Student: The target is the bacterial sugar phosphatase SUP1, a mycobacterial-type fructose-1,6-bisphosphatase.

Target sequence: MSGHQVVLVRHGQTEWSLSGQHTGTTDMPLTDEGRRHAEALGGRLSAWSFARVLTSPLSRAADTCRLAGLGDHADVTDDLREWDYGAYEGRRTADIREERPGWGVWKDGVPDGETVDELGLRADRVIEAARSAGGDVALFAHGHILRVMGARWIGLPPDHGALLALSTASISVLGWERETAVIERWNETAAH

Starting binder: QEDLTPENVLRILNEHRDDDDDEGDDAEDLMESLSPEEFQKLVRIIMPVIERQLEREERRRRRQ

A model of the two together, with the target as the first chain:
Amino acid sequence: MSGHQVVLVRHGQTEWSLSGQHTGTTDMPLTDEGRRHAEALGGRLSAWSFARVLTSPLSRAADTCRLAGLGDHADVTDDLREWDYGAYEGRRTADIREERPGWGVWKDGVPDGETVDELGLRADRVIEAARSAGGDVALFAHGHILRVMGARWIGLPPDHGALLALSTASISVLGWERETAVIERWNETAAH
Amino acid sequence: QEDLTPENVLRILNEHRDDDDDEGDDAEDLMESLSPEEFQKLVRIIMPVIERQLEREERRRRRQ
């Protein structure tokens, strides 16, 4: 194989992941079930010996990393923060659509938050750091930023993250076929 | 030997997407916008995901 793997972990369940509320800058904690799923990630991640572990500073991601047994080696990385949803923080898509029929975060964006292109720029910085790590890398972060990273890894525009659904406590693997960046696994949960 | 149509690829990528996932429309619209060349490029670079998901579906079918 031409390069090392980058393993993506979306944090465990929170109250707002259950309700569908956009959780960007709000530091929402894991639920009890989210903590149990985070602990279970440790066994699933034991297949790797990571050269680097990076985590979002937001507690739901950092706690998932710690509960999975990787906290002692984790570097906090601001670029792994979730999409800043601006004025739509804490809102559900269905409620936004009452005001703006047909609204979607990928195509229409958010007022006073980040653009999808700005997410793409931060994703590219993390990808560069991960490629430079000298071995396999684990990233603990959030749904939208990791989906953008998947798209960017394979050379697609950041809004192509819309194609890549991602569950809480899932594992995805970015890798290589010869010298071509590919997605090796996507959105694998323990239930499957 | 499932045909790799845009609809089937999207289903495979979103196996765990809930019916209430409000972002499904965005994914369908984007997939429909891809040229045949863009779609074939996508398939090549996600082929390991496609193959792995089809193998997992086959195992579930045999268990039932």

Tutor: Every structure and outcome here is predicted, and none rests on measurement.

Student: The binder's loop residue E15 grazes target H192. Does E15H improve binding, or is it a liability?

Tutor: Neither; it's predicted to be neutral. H15 brushes target N187, and binder H16 loses its hold on H192. These contacts seem to matter little.

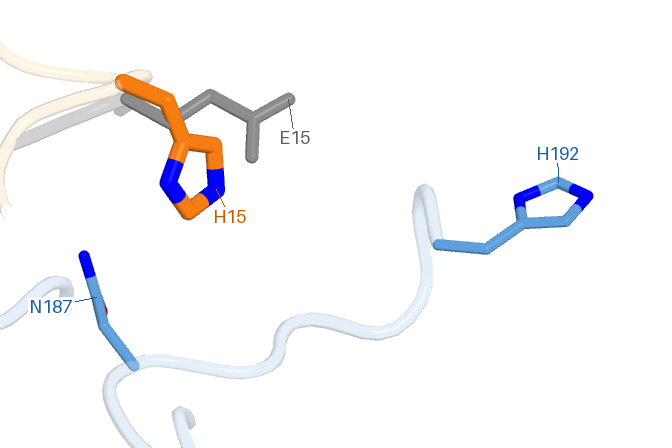
E15H near target N187 and H192, with the old side chain gray, the new one orange and target residues blue. Only one of the repeated predictions is pictured each time, with dashes for its possible hydrogen bonds; the text follows the consensus of the predictions, so the two can differ.

Student: L10, in the binder's first helix, lightly touches target L163. Is L10K beneficial, detrimental or neutral?

Tutor: Strongly detrimental, by prediction. K10 finds no steady partner, and the backbone hydrogen bond between binder I45 and target I183 disappears. The leucine may support the binder's own packing, which a charge could disturb.

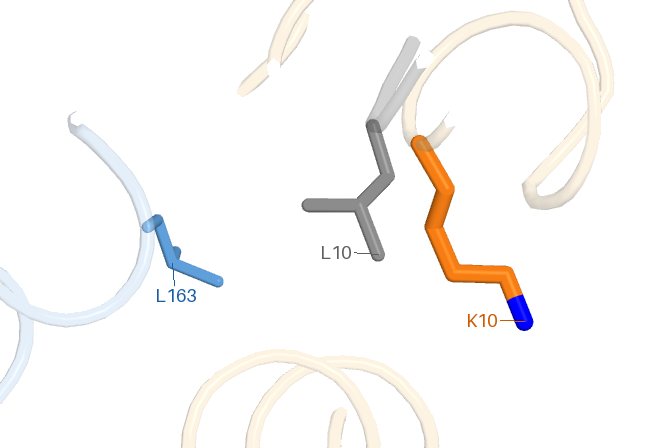
L10K beside target L163.

Student: M31, in the binder's second helix, rests against target L163. Is M31A a worse binder than the parent?

Tutor: Yes, it's expected to bind far worse, and no reliable bound arrangement emerges. Alanine is probably too short to fill methionine's hydrophobic space.

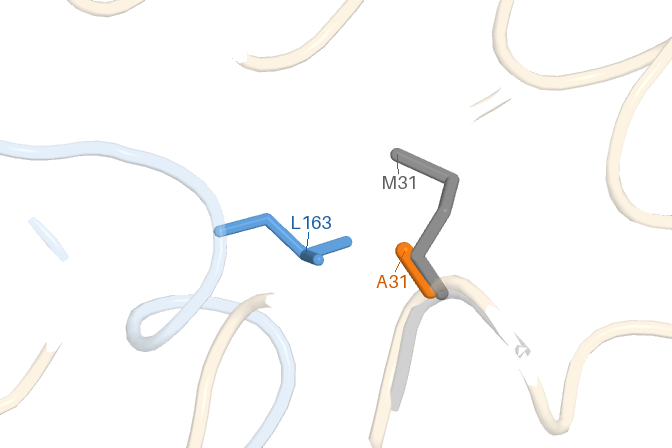
M31A with target L163.

Student: And with M31K at that same L163 contact, weaker or stronger?

Tutor: Much weaker in the prediction, again with its placement uncertain. Lysine has the length but ends in a charge, so the position seems to need nonpolar character as well as size.

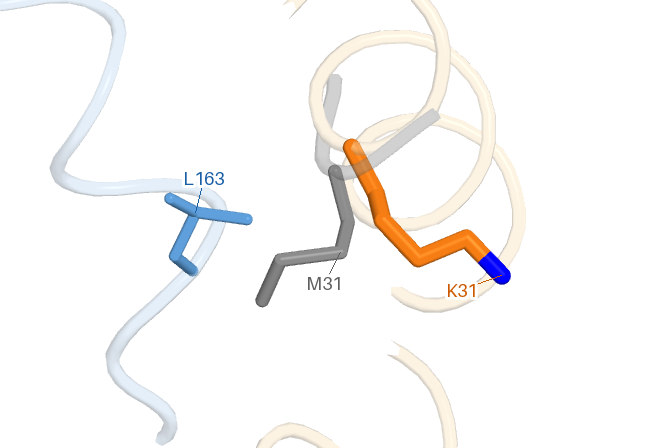
M31K with target L163.

Student: D26, also in the second helix, lies against target W106. Does binding survive D26E intact?

Tutor: Yes, and predicted binding improves, so this becomes the parent. E26 packs against target G104 and W106 and hydrogen-bonds to the backbone of V105, W106 and K107. The extra methylene likely lets the carboxylate reach backbone NH groups at the start of that helix, outweighing a few contacts lost elsewhere.

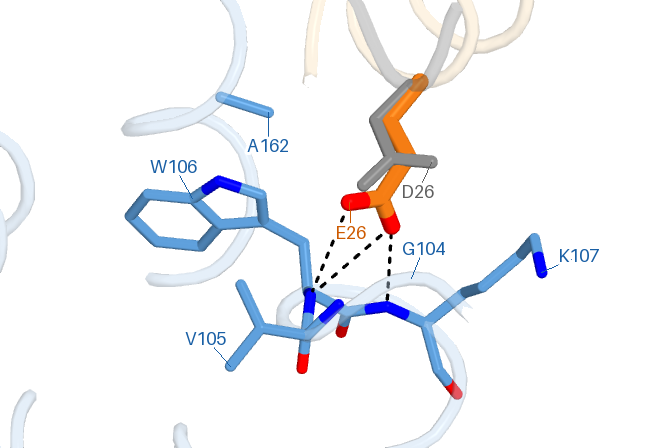
D26E among target G104, V105, W106 and K107.

Student: P48, in the binder's third helix, sits against target E184. Does the P48E variant lose affinity?

Tutor: Yes, a great deal of predicted affinity is lost. E48 lies near target E177, so repulsion is a plausible cause, though proline's shape may also matter. The I45 backbone bond breaks, and binder V49 leaves target R185 and W186. We keep the parent.

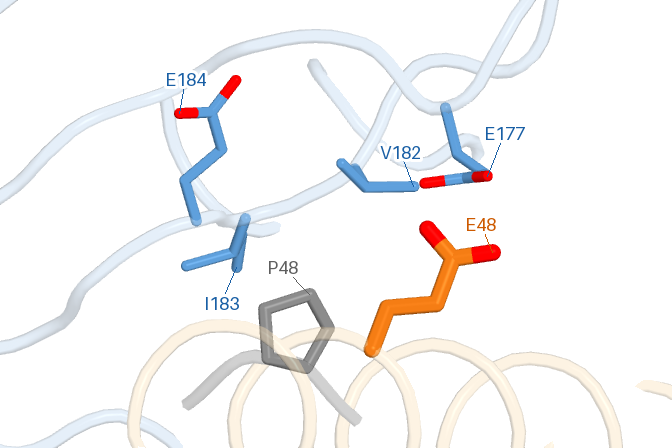
P48E near target E177, V182, I183 and E184.

Student: N14, in the first helix, contacts target A165. Does N14Q help or hurt?

Tutor: It's predicted to help, and we carry it forward with D26E. Q14 hydrogen-bonds to the backbone of target A162 and L163. Binder L13 also gains packing on L163 and a backbone bond with target A165. The longer amide apparently seats this helix more snugly.

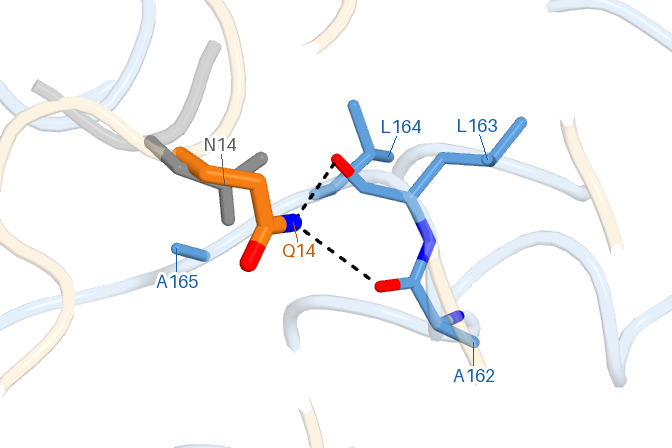
N14Q beside target A162, L163, L164 and A165.

Student: The binder's loop residue D18 has no lasting target contact. Which label fits D18E: beneficial, detrimental or neutral?

Tutor: Neutral, as modelled, so the parent stays. E18 only skims target S167. Extra length seems to offer little without a good partner in reach.

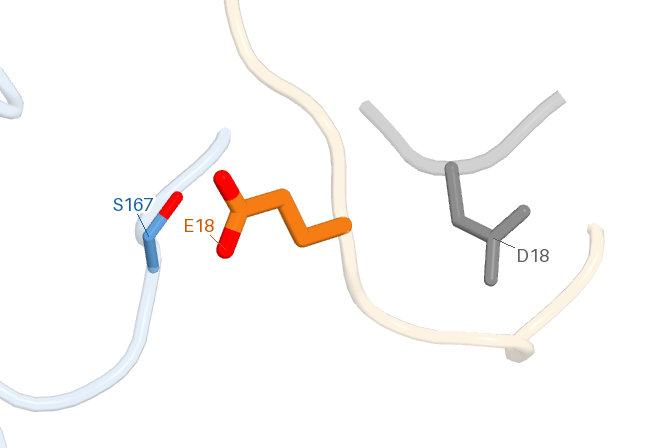
D18E near target S167.

Student: L34, in the loop after the binder's second helix, just reaches target H160. Does L34Y bind worse than the parent?

Tutor: Yes, far worse by prediction. Y34 packs against H160 and hydrogen-bonds to it, but binder L13 loses target L164, P48 loses target E184, and the I45 backbone bond goes. The bulky ring may shift the binder, costing more than its new contacts supply.

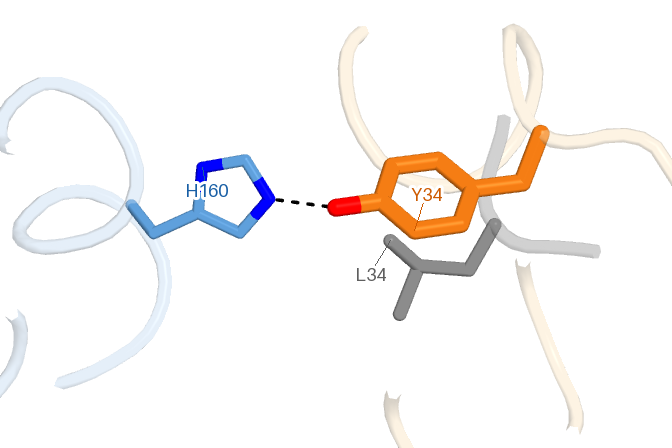
L34Y beside target H160.

Student: Back to binder M31, which leans on target L163. Is M31N weaker or stronger?

Tutor: It's computed to be much weaker, with no dependable docking. Asparagine is both shorter and polar. Together with alanine and lysine, it suggests a need for hydrophobic bulk, whether for the interface or the binder's fold.

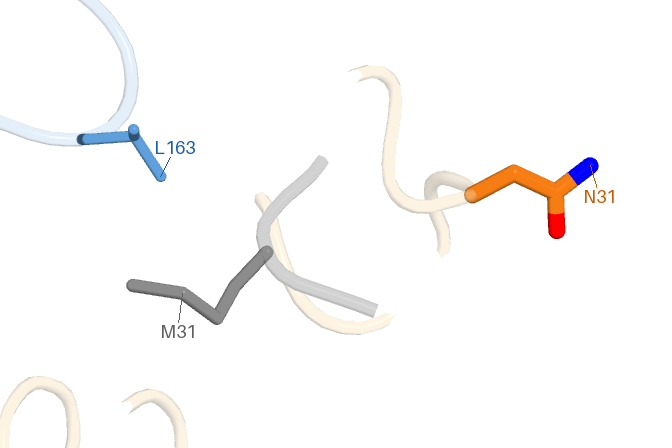
M31N, superimposed on the parent's pose, with target L163.

Student: Binder L13 packs against target L163 and L164 and shares a backbone bond with A165. Does binding come through L13Y intact?

Tutor: No, predicted binding weakens sharply. Y13 lies against A165 and hydrogen-bonds to its backbone, but leaves both leucines. The backbone bonds made by binder Q14 and I45 vanish too. Tyrosine probably cannot fit where leucine does.

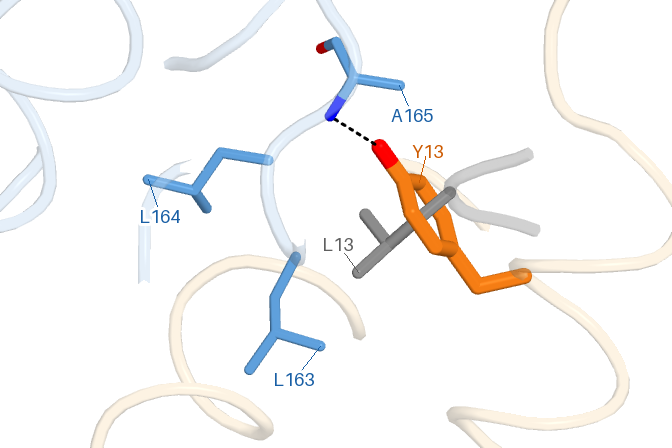
L13Y with target L163, L164 and A165, the parent superimposed on the variant's pose.

Student: E23, in the second helix, hydrogen-bonds to target W106 and H144 and forms a salt bridge with R147. Does E23S cost affinity?

Tutor: No, predicted affinity is preserved, though without a gain we keep E23. S23 hydrogen-bonds to target R97, while binder D22 takes over all three of the old partners. That neighboring acid likely compensates.

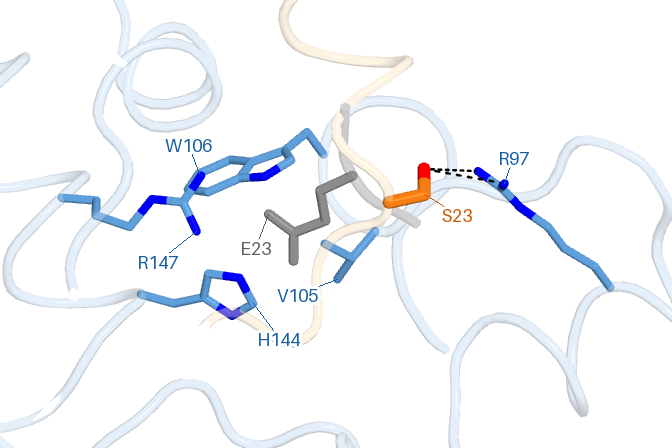
E23S among target R97, W106, H144 and R147.

Student: R56, in the third helix, forms a salt bridge with target E188 and rests on H192. Is R56K an improvement or a liability?

Tutor: Neither, in the prediction. K56 only brushes E188, so arginine's contacts here appear dispensable. The parent is unchanged.

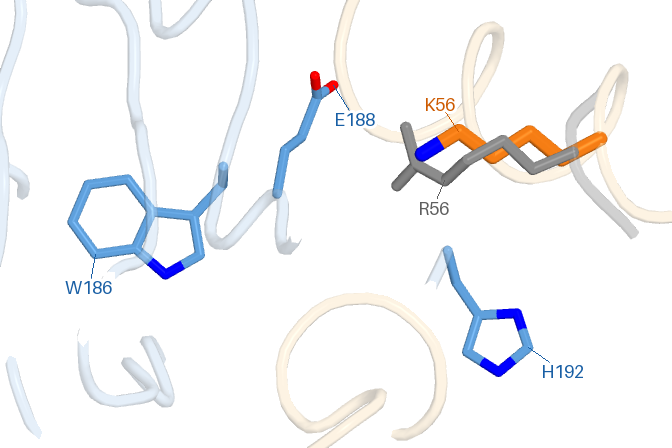
R56K near target W186, E188 and H192.

Student: The parent's E23 still engages target W106, H144 and R147. Would you call E23D beneficial, detrimental or neutral?

Tutor: Its predicted effect is neutral, and we don't adopt it. D23 loses H144 but keeps the W106 hydrogen bond and R147 salt bridge, and packs against W106. As with serine, a carboxylate still occupies this site, which may be what counts.

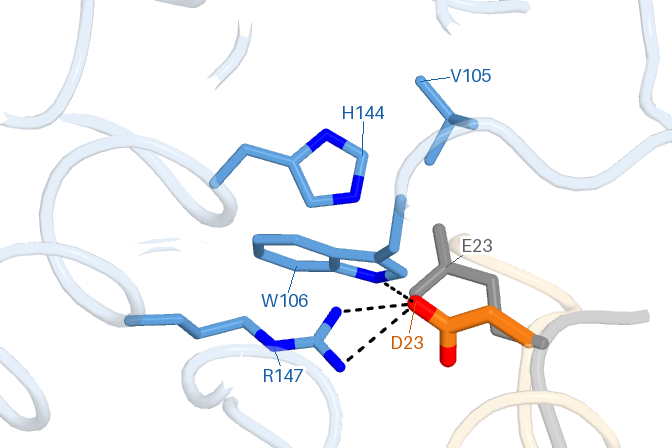
E23D with target W106, H144 and R147.

Student: The binder's loop residue D22 packs against target T93 and makes a backbone hydrogen bond with R97. Is D22L worse than the parent?

Tutor: No, it's expected to bind about the same. L22 packs against target T93 and A94, without the R97 bond. With binder E23 present, this charge seems unnecessary.

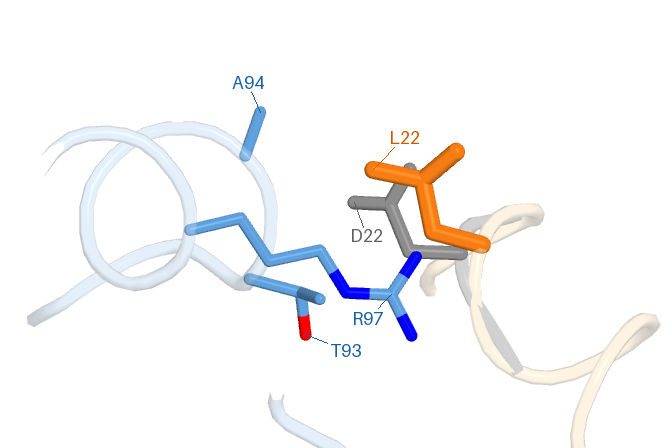
D22L beside target T93, A94 and R97.

Student: Which design is best overall?

Tutor: N14Q/D26E, predicted to bind far better than the start, with a confidently modelled interface.

Final binder: QEDLTPENVLRILQEHRDDDDDEGDEAEDLMESLSPEEFQKLVRIIMPVIERQLEREERRRRRQ

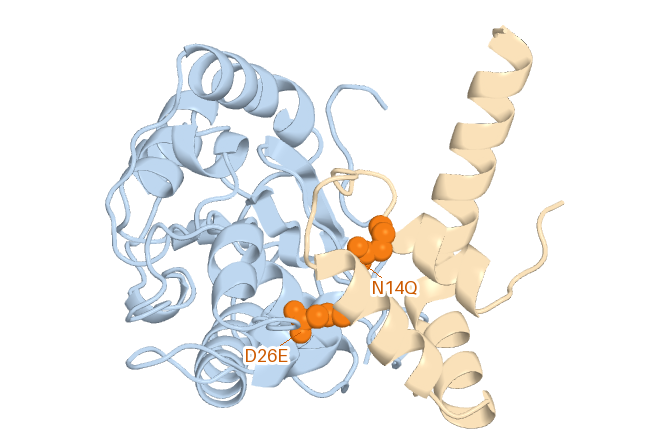
The final complex, with the target pale blue, the binder pale orange and the side chains at binder positions 14 and 26 as orange spheres.

Student: What does this target want from a binder?

Tutor: The predictions favor hydrophobic side chains around target L163 and L164, supplied by binder L13, L30 and M31, with L10 nearby. They also favor polar side chains long enough to reach the target's backbone: glutamine at binder position 14 for A162 and L163, and glutamate at 26 for V105 through K107.

In the third helix, they favor keeping binder I45, P48 and V49 against the target's I183 to W186 stretch. The backbone bond from I45 to I183 is missing in every large predicted loss that has a reliable pose. An acid near target R147 may be worth keeping, from binder position 22 or 23, while positions 15, 18 and 56 tolerate the replacements tried.

They argue against lysine at binder position 10, small or polar residues at 31, tyrosine at 13 or 34, and glutamate at 48, close to target E177.